Substitutions in a minibinder against a GDSL esterase/lipase

The target was a GDSL esterase/lipase from Pentapetalae.

Target sequence: MKNPQELYDLGGRLFIICGVAPLGCLPMQMTVRLVDTCLEDENAASRSYNGKLESLLPTLKESLPGSTIAYANVYDPIVDMVDHPQKYGFVETHRGCCGTGVVEVSFLCNVATPVCSNASQYLFWDSFHPAEVAYKFLFDVLVEEILNELSTK

Starting binder sequence: DLADWAPRFRVVNAPLDGLPPPIVAEVDLRGPPPGVLDPDASPRRRRRRLAVLLAFLLSAAWGLDRRPLRALRDYLSPDEFRRVEAAFDAYRRR

The two are predicted to dock like this:
């Protein structure tokens, strides 16, 4: 794996650093832990990691002259989708559209697997992946936020 | 235009100060700036380029999920989407 300095030496000048999602809100994590709500201990770990990651970015910027560093905050928009499903037209945020929505991933979600009637009302496609519409909401938030960061930096 | 954009970036795990390596989209801006940082590019052009970059970034964040790519249809013409899709398929094979 190449660190940011090595990427910079190869010509990298724009770096978008991706935080982690609220991992405790993944349907597969709820299944593993036998709960039906987001796991706060896992979300707290996600926030701790994201906080440490963000705290390093000013120092990284100084060490990479002429570079631009932006942060992709995937955590907060997904939490907003979980906490305010009606705002996004969601009827389900704790299980995916494919199958039961709580164990399916990869090959368990195939052409034979029953799916929900309207995937656009689901935050998750399966037990792990956001639905396509959730990615669209993420794009709307992230594009604006990152362009704003790039304008000030 | 957008087909020239995909070869100019990488999406990798990049070690940073002992943290579990985050996913990083890195863009090489040497040469003519087709990048999101071009001050002479229209807001629409910058949004479209960033959206492509974010689709690759989010795809990698969720284990090479194709749904971020499908979400780009709102930003691109059919011809542009087809070219980006081909670039994505080539990227995944690497």
């Amino acid at each position: 794996m190449k660190n940011p300095q090595e990427l910079y030496d190869l010509g990298g000048r724009l770096f978008i650093i991706c935080g982690v999602a609220p991992l405790g809100c993944l349907p597969m994590q709820m299944t593993v832990r036998l709960v039906d709500t987001c796991l706060e201990d896992e979300n707290a770990a996600s926030r701790s990691y994201n906080g440490k990651l963000e705290s390093l970015l000013p120092t990284l910027k100084e060490s990479l002259p002429g570079s631009t560093i932006a942060y992709a905050n995937v955590y907060d928009p997904i939490v907003d989708m979980v906490d305010h499903p009606q705002k996004y037209g969601f009827v389900e945020t704790h299980r995916g559209c494919c199958g039961t929505g709580v164990v399916e991933v990869s090959f368990l979600c195939n052409v034979a697997t029953p799916v929900c009637s309207n995937a656009s009302q689901y935050l998750f496609w399966d037990s792990f992946h956001p639905a396509e519409v959730a990615y669209k909401f993420l794009f709307d938030v992230l594009v604006e936020e990152i362009l704003n960061e790039l304008s000030t930096k | 235009d957008l087909a020239d954009w995909a070869p100019r970036f990488r999406v990798v795990n990049a070690p940073l100060d002992g943290l579990p390596p985050p996913i990083v989209a890195e863009v090489d801006l040497r040469g003519p700036p087709p990048g999101v940082l071009d001050p002479d590019a229209s807001p629409r052009r910058r949004r479209r380029r960033l959206a492509v970059l974010l689709a690759f970034l989010l795809s990698a964040a969720w284990g090479l999920d194709r749904r971020p790519l499908r979400a780009l249809r709102d930003y691109l013409s059919p011809d542009e989407f087809r070219r980006v899709e081909a670039a994505f398929d080539a990227y995944r094979r690497r």

All structures and binding outcomes described here were computed, and none was measured.

1. The first design introduced R67L and P68V into helix 2 of the starting binder, the initial parent sequence. R67 had lain against target W125, A131, E132 and Y135, and P68 against Y135. The variant's predicted affinity decreased sharply, and it was discarded. L67 kept the same neighbors and V68 also reached F139, but binder D65 lost its contacts with target H129 and Y135, including a hydrogen bond. Removing a positive charge beside E132 or the rigidity of proline may have been responsible.

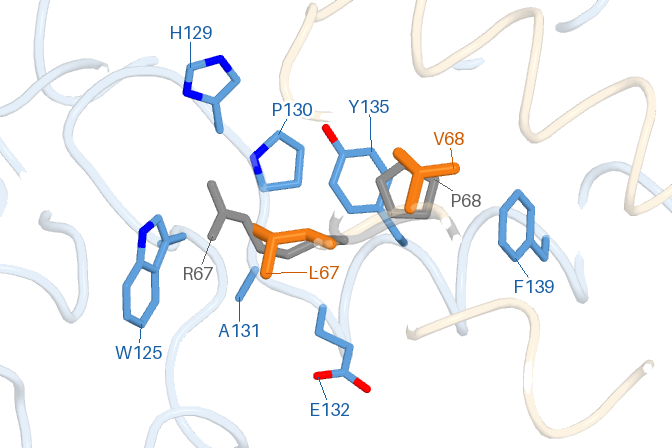
R67L and P68V near target W125, E132, Y135 and F139, with old side chains gray, new ones orange and target residues blue. In every panel, a dashed line is a polar contact in that particular model; the discussion ignores those that don't recur across predictions.

2. A14M changed a strand 1 residue with no stable target contact, while L57F replaced a helix 1 leucine resting on target I16 and C18. Together they were predicted to be strongly detrimental to binding. M14 reached target P4, but F57 retained only C18. A rigid ring may have fitted this strand surface poorly, although its effect was not isolated.

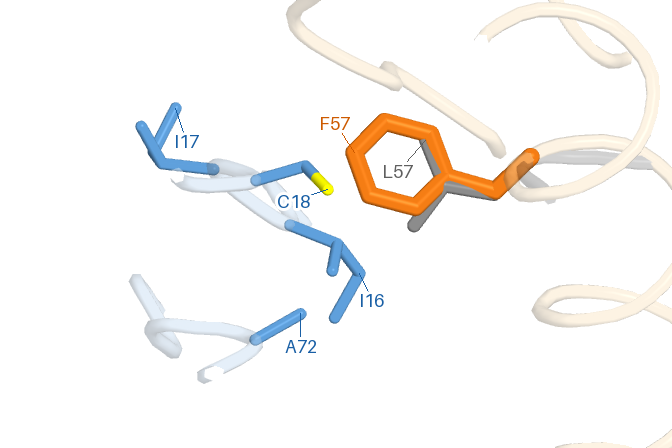
L57F with target I16, I17, C18 and A72.

3. A14E and A25E placed acidic side chains in the binder's strands, where A14 had no lasting contact and A25 grazed target L14, F15 and I16. Modeling suggested that the binder lost affinity. E14 found no partner and E25 only brushed I16, so the cost may have come from uncompensated charge near a hydrophobic strand.

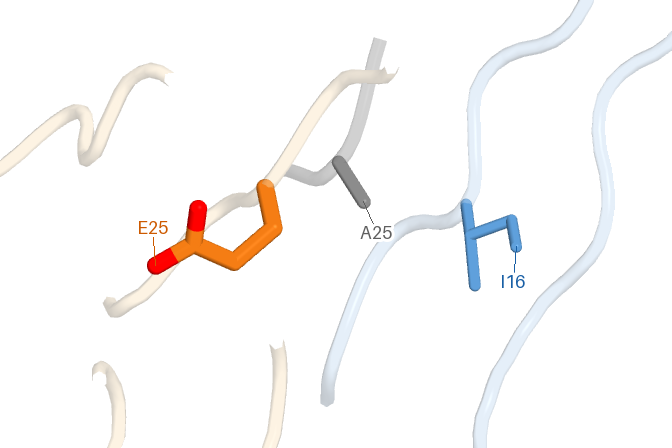
A25E beside target I16.

4. D28S altered a loop residue that skimmed target L10, G11 and G12, and R70I a helix 2 residue at the edge of target E132. Predicted association was on par with the parent sequence, which was kept. S28 formed a backbone hydrogen bond with G11 and I70 leaned on E132, apparently too peripherally to matter.

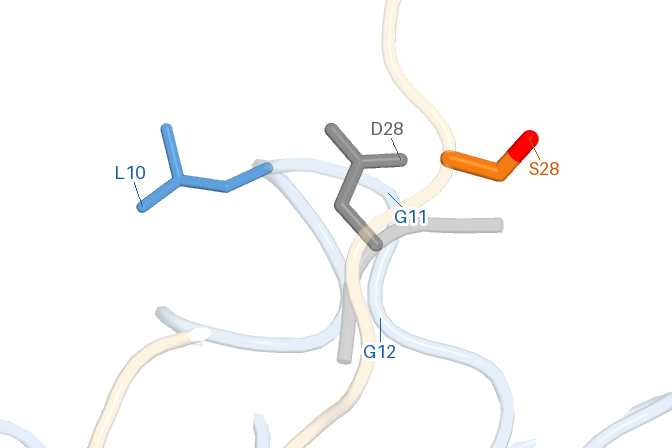
D28S with target L10, G11 and G12.

5. W62F replaced a loop tryptophan nestled among target A21, I78, F128, H129, P130 and Y135, with hydrogen bonds to F128 and H129. Predicted affinity was maintained, and the substitution was not adopted. F62 lost I78 and the bond to the F128 backbone, but still met A21, F128, P130 and Y135 and kept its backbone bond to H129. A smaller aromatic ring evidently sufficed.

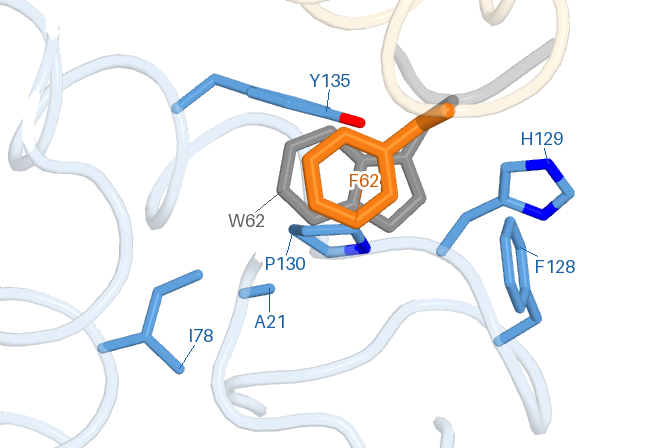
W62F among target A21, I78, F128, H129, P130 and Y135.

6. A51L enlarged a helix 1 residue that scarcely reached target F139 and V143. It was predicted to be beneficial for binding, and this design became the parent sequence. L51 packed against both residues, probably filling hydrophobic space that alanine left open. Nearby, binder D74 settled against target K136, and binder Y75 gained a hydrogen bond to the K136 backbone.

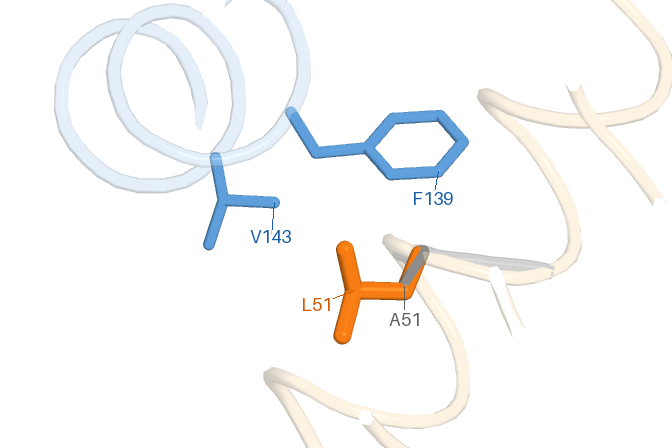
A51L beside target F139 and V143.

7. W62F was tested in the new parent sequence, where tryptophan still occupied the pocket around target F128, P130 and Y135. Modeling suggested that the binder retained its affinity, and W62 stayed. Phenylalanine made the same contacts as before, again implying that the indole's hydrogen bond was dispensable.

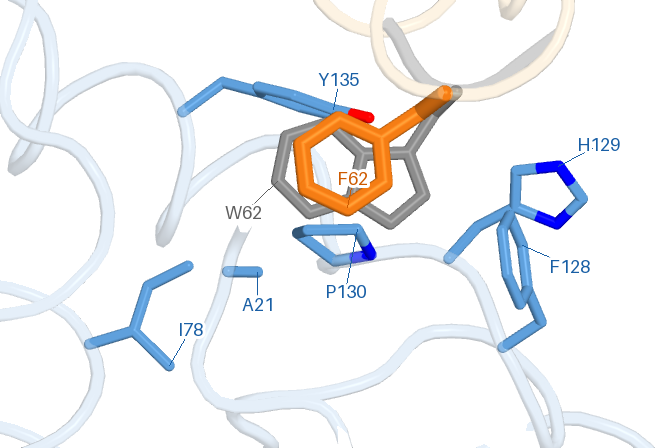
W62F with target A21, I78, F128, H129, P130 and Y135.

8. V27S and W62L changed two binder loops. V27 had touched target L14 and formed backbone hydrogen bonds with R13 and L14, while W62 filled its pocket. Predicted association was disfavored relative to the parent sequence. S27 touched only G11, L62 kept only F128 and Y135, and binder L58 lost target L138 and L142. Leucine may have underfilled a pocket suited to a ring, but the lost strand pairing could also have contributed.

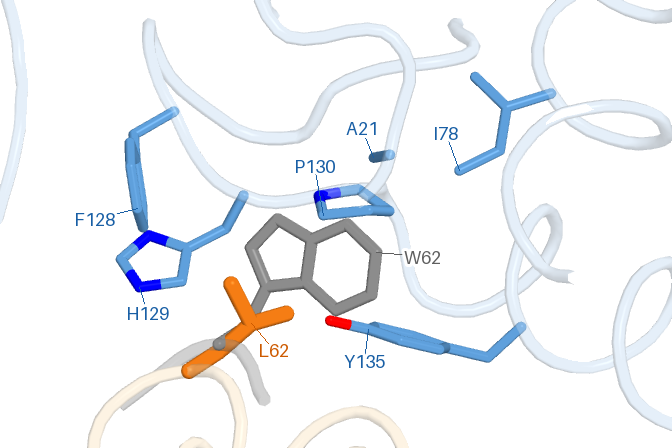
W62L among target A21, I78, F128, H129, P130 and Y135.

9. E26L replaced a strand 2 glutamate lying against target L7 and F15. Predicted affinity was unchanged, so the parent sequence stood. L26 instead contacted and backbone-bonded to target I16, while binder V24 paired with target C18. The strand seemed to have slid into a different, comparably favorable alignment.

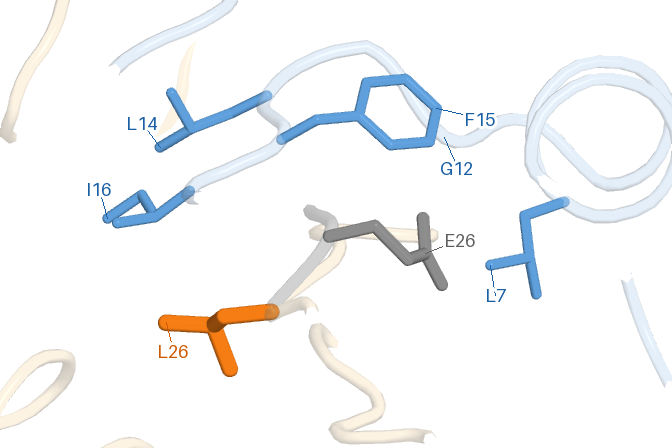
E26L with target L7, G12, L14, F15 and I16.

10. D28V was combined with L50A. D28 lay loosely by target L10, G11 and G12, and L50, in helix 1, covered target V143, I146 and L147. The pair was predicted to be neutral for binding and was not retained. V28 remained marginal and A50 kept only L147. Neighboring leucines, including L51, may have covered enough of this target helix to compensate.

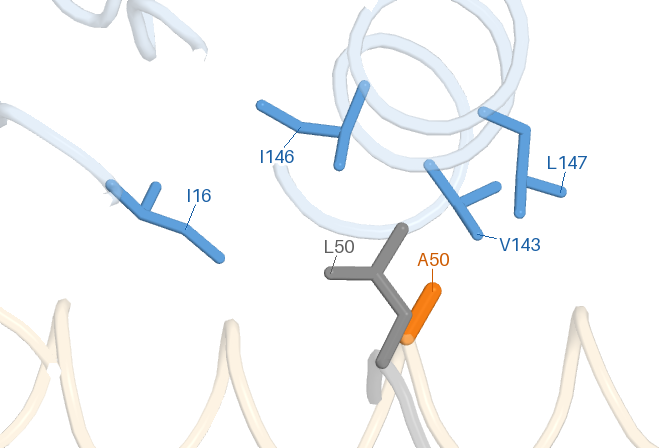
L50A near target I16, V143, I146 and L147.

11. R30S shortened a loop arginine that touched target L10 and G11 and hydrogen-bonded to the L10 backbone, while L72Y replaced a helix 2 leucine on target F139. Modeling suggested a large loss of affinity. S30 made no stable contact. Y72 still met F139, but binder Y75 lost both F139 and its bond to target K136, hinting at crowding along helix 2.

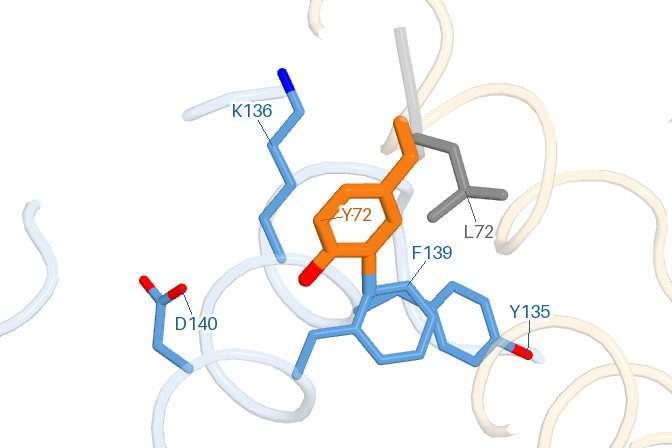
L72Y with target Y135, K136, F139 and D140.

12. V12A trimmed a strand 1 valine that only brushed target L7. Predicted association matched that of the parent sequence, which remained in place. A12 had no steady contact, and binder residues 15 to 17 lost theirs, suggesting that this strand contributed little.

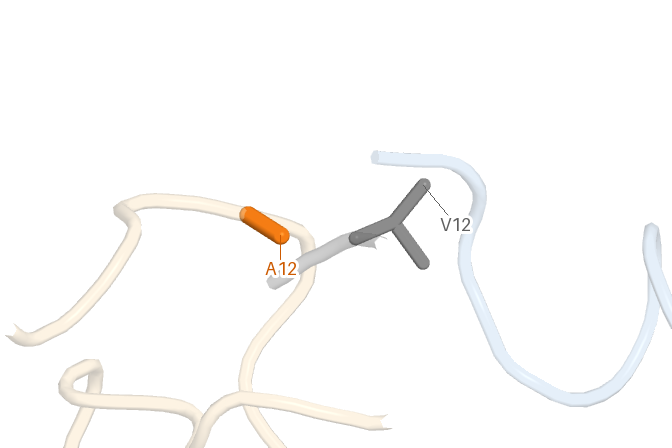
V12A, with the old binder laid onto the new pose and no target residue close enough to draw.

13. L72Y was made alone, again replacing the leucine on target F139. The variant's predicted affinity fell steeply. Y72 still touched F139, but binder D74 no longer packed against target K136 and binder Y75 lost its bond there. This substitution was therefore sufficient for a large penalty, probably because the bulkier, more polar ring disturbed the seating of helix 2.

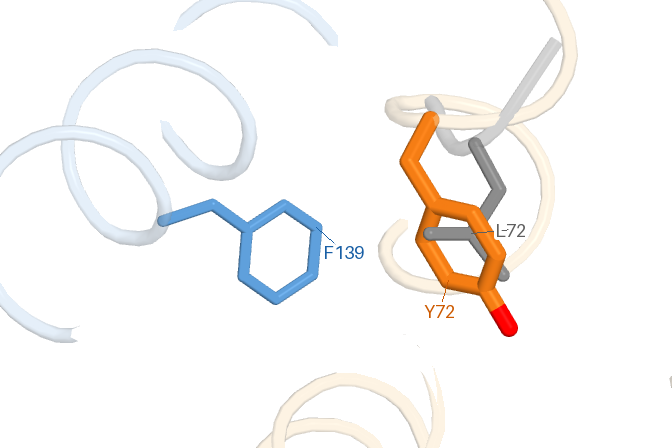
L72Y beside target F139.

14. R70Y removed a helix 2 arginine that, in this parent sequence, formed a salt bridge with target E132. It was predicted to be neutral for binding and was set aside. Y70 only grazed E132, while binder R73 took up the salt bridge, which may have offset the loss.

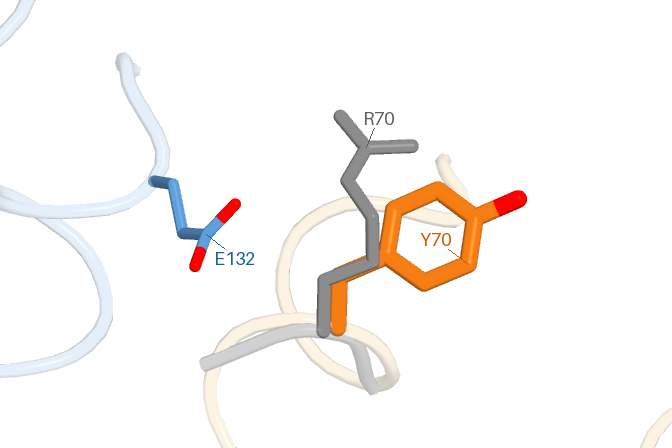
R70Y beside target E132.

15. L16E replaced a strand 1 leucine on target L56 and L60, and A55L a helix 1 alanine on target F139. Modeling suggested that affinity was preserved, and neither was carried forward. E16 left the target, and L55 made only slight contact with F139. Unless the effects cancelled, the L16 contacts were expendable and extra bulk at position 55 offered nothing.

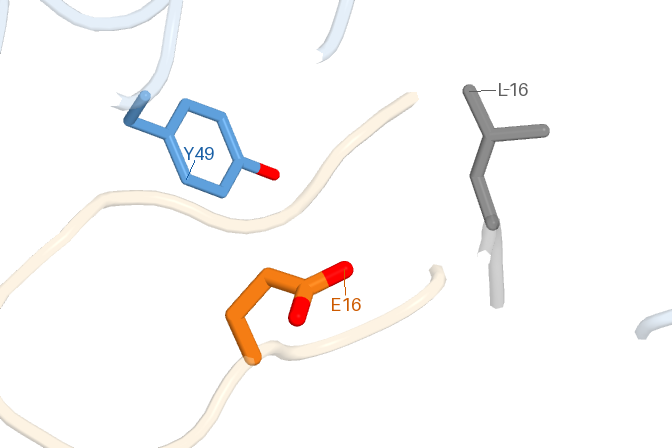
L16E near target Y49, with the old binder laid onto the new pose.

16. P21V changed a strand 2 proline just within reach of target Y49, and V27H the loop valine paired with target R13 and L14. Predicted association was favored over the parent sequence, and this design replaced it. V21 packed on target L53 and H27 on G11, while binder R10 and V12 gained contacts with target L10 and L7, respectively. Binder E26 now supplied the backbone bonds to R13 and L14. Valine's preference for strands may have aided this realignment, although neither substitution was tested alone.

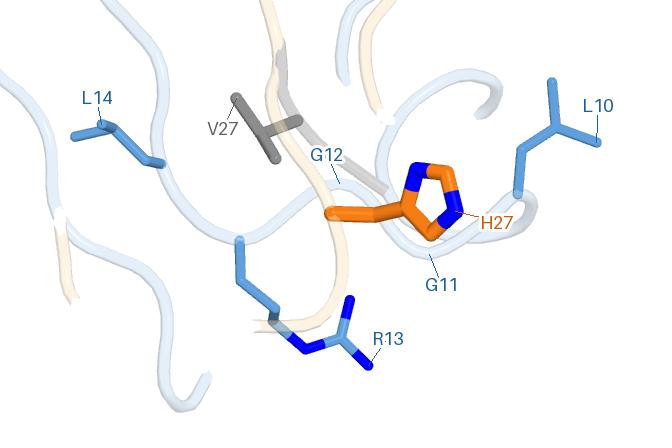
V27H with target L10, G11, G12, R13 and L14.

17. I23Y enlarged a strand 2 residue resting on target I17, and R70K altered a residue now only skimming target E132. The variant's predicted affinity decreased. Y23 spread over target P4, L7, F15 and I17 and hydrogen-bonded to the K2 backbone, but binder R10, V12 and A14 lost their contacts. With K70 still marginal, the likelier explanation was that tyrosine displaced strand 1.

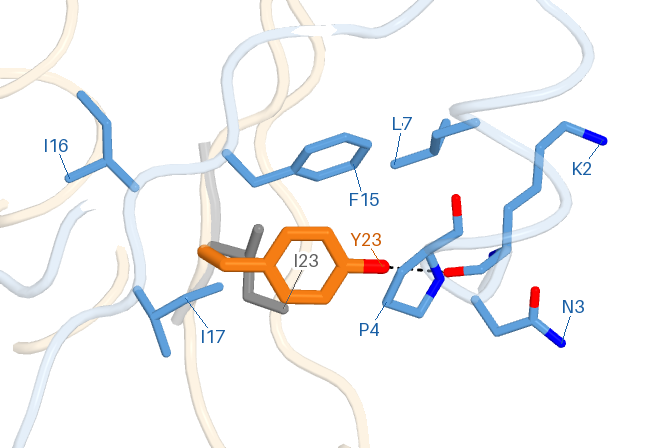
I23Y among target K2, P4, L7, F15 and I17.

18. V24F replaced a strand 2 valine packed and backbone-bonded against target I16, and L37M a loop leucine on target L14 and L150. The pair was predicted to be highly detrimental to binding and was rejected. Both new residues kept their partners, although binder R10 and V12 lost theirs. These contacts did not explain so large a decline.

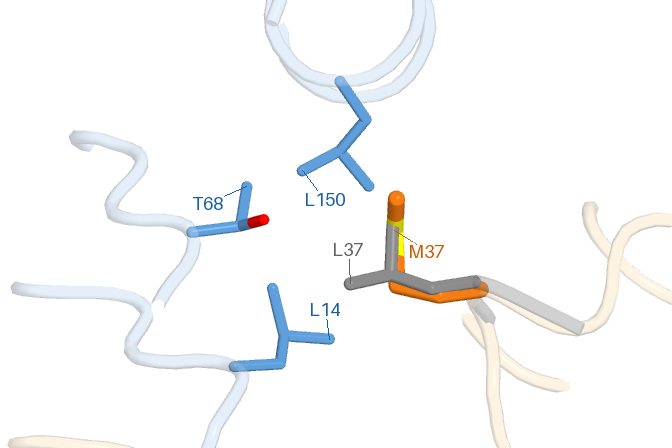
L37M with target L14, T68 and L150.

The best design overall was design 16, which carried P21V, V27H and A51L and was predicted to bind far better than the starting binder.

Final binder sequence: DLADWAPRFRVVNAPLDGLPVPIVAEHDLRGPPPGVLDPDASPRRRRRRLLVLLAFLLSAAWGLDRRPLRALRDYLSPDEFRRVEAAFDAYRRR

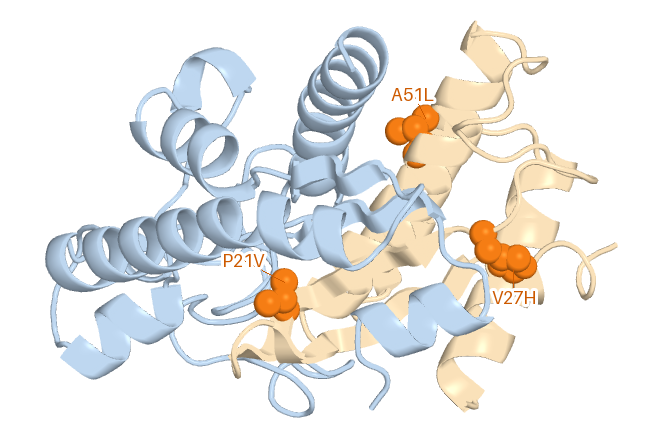
The final complex, with the target pale blue, the binder pale orange and side chains that differ from the start as orange spheres.

The predictions favored hydrophobic coverage of the target helix bearing Y135, F139 and V143. Binder L51, L54, L58 and L72 supplied it, with leucine preferred to alanine at 51 and to tyrosine at 72. The pocket around target F128 and P130 accepted tryptophan or phenylalanine at binder position 62. Polar contacts bordered this core, with binder D65 bonded to target Y135, R67 beside E132, and D74 and Y75 engaging K136.

The models also favored backbone pairing with target R13 to C18 through binder P22, V24 and E26, flanked by compact aliphatic side chains such as V21, I23 and L57. Binder positions 12, 16, 28, 50, 55 and 70 tolerated the substitutions tried. The clearest substitution to avoid was L72Y. Paired substitutions also argued, less conclusively, against aromatic rings at 23, 24 and 57, glutamate at 25, leucine at 62, and replacing R67 and P68 together.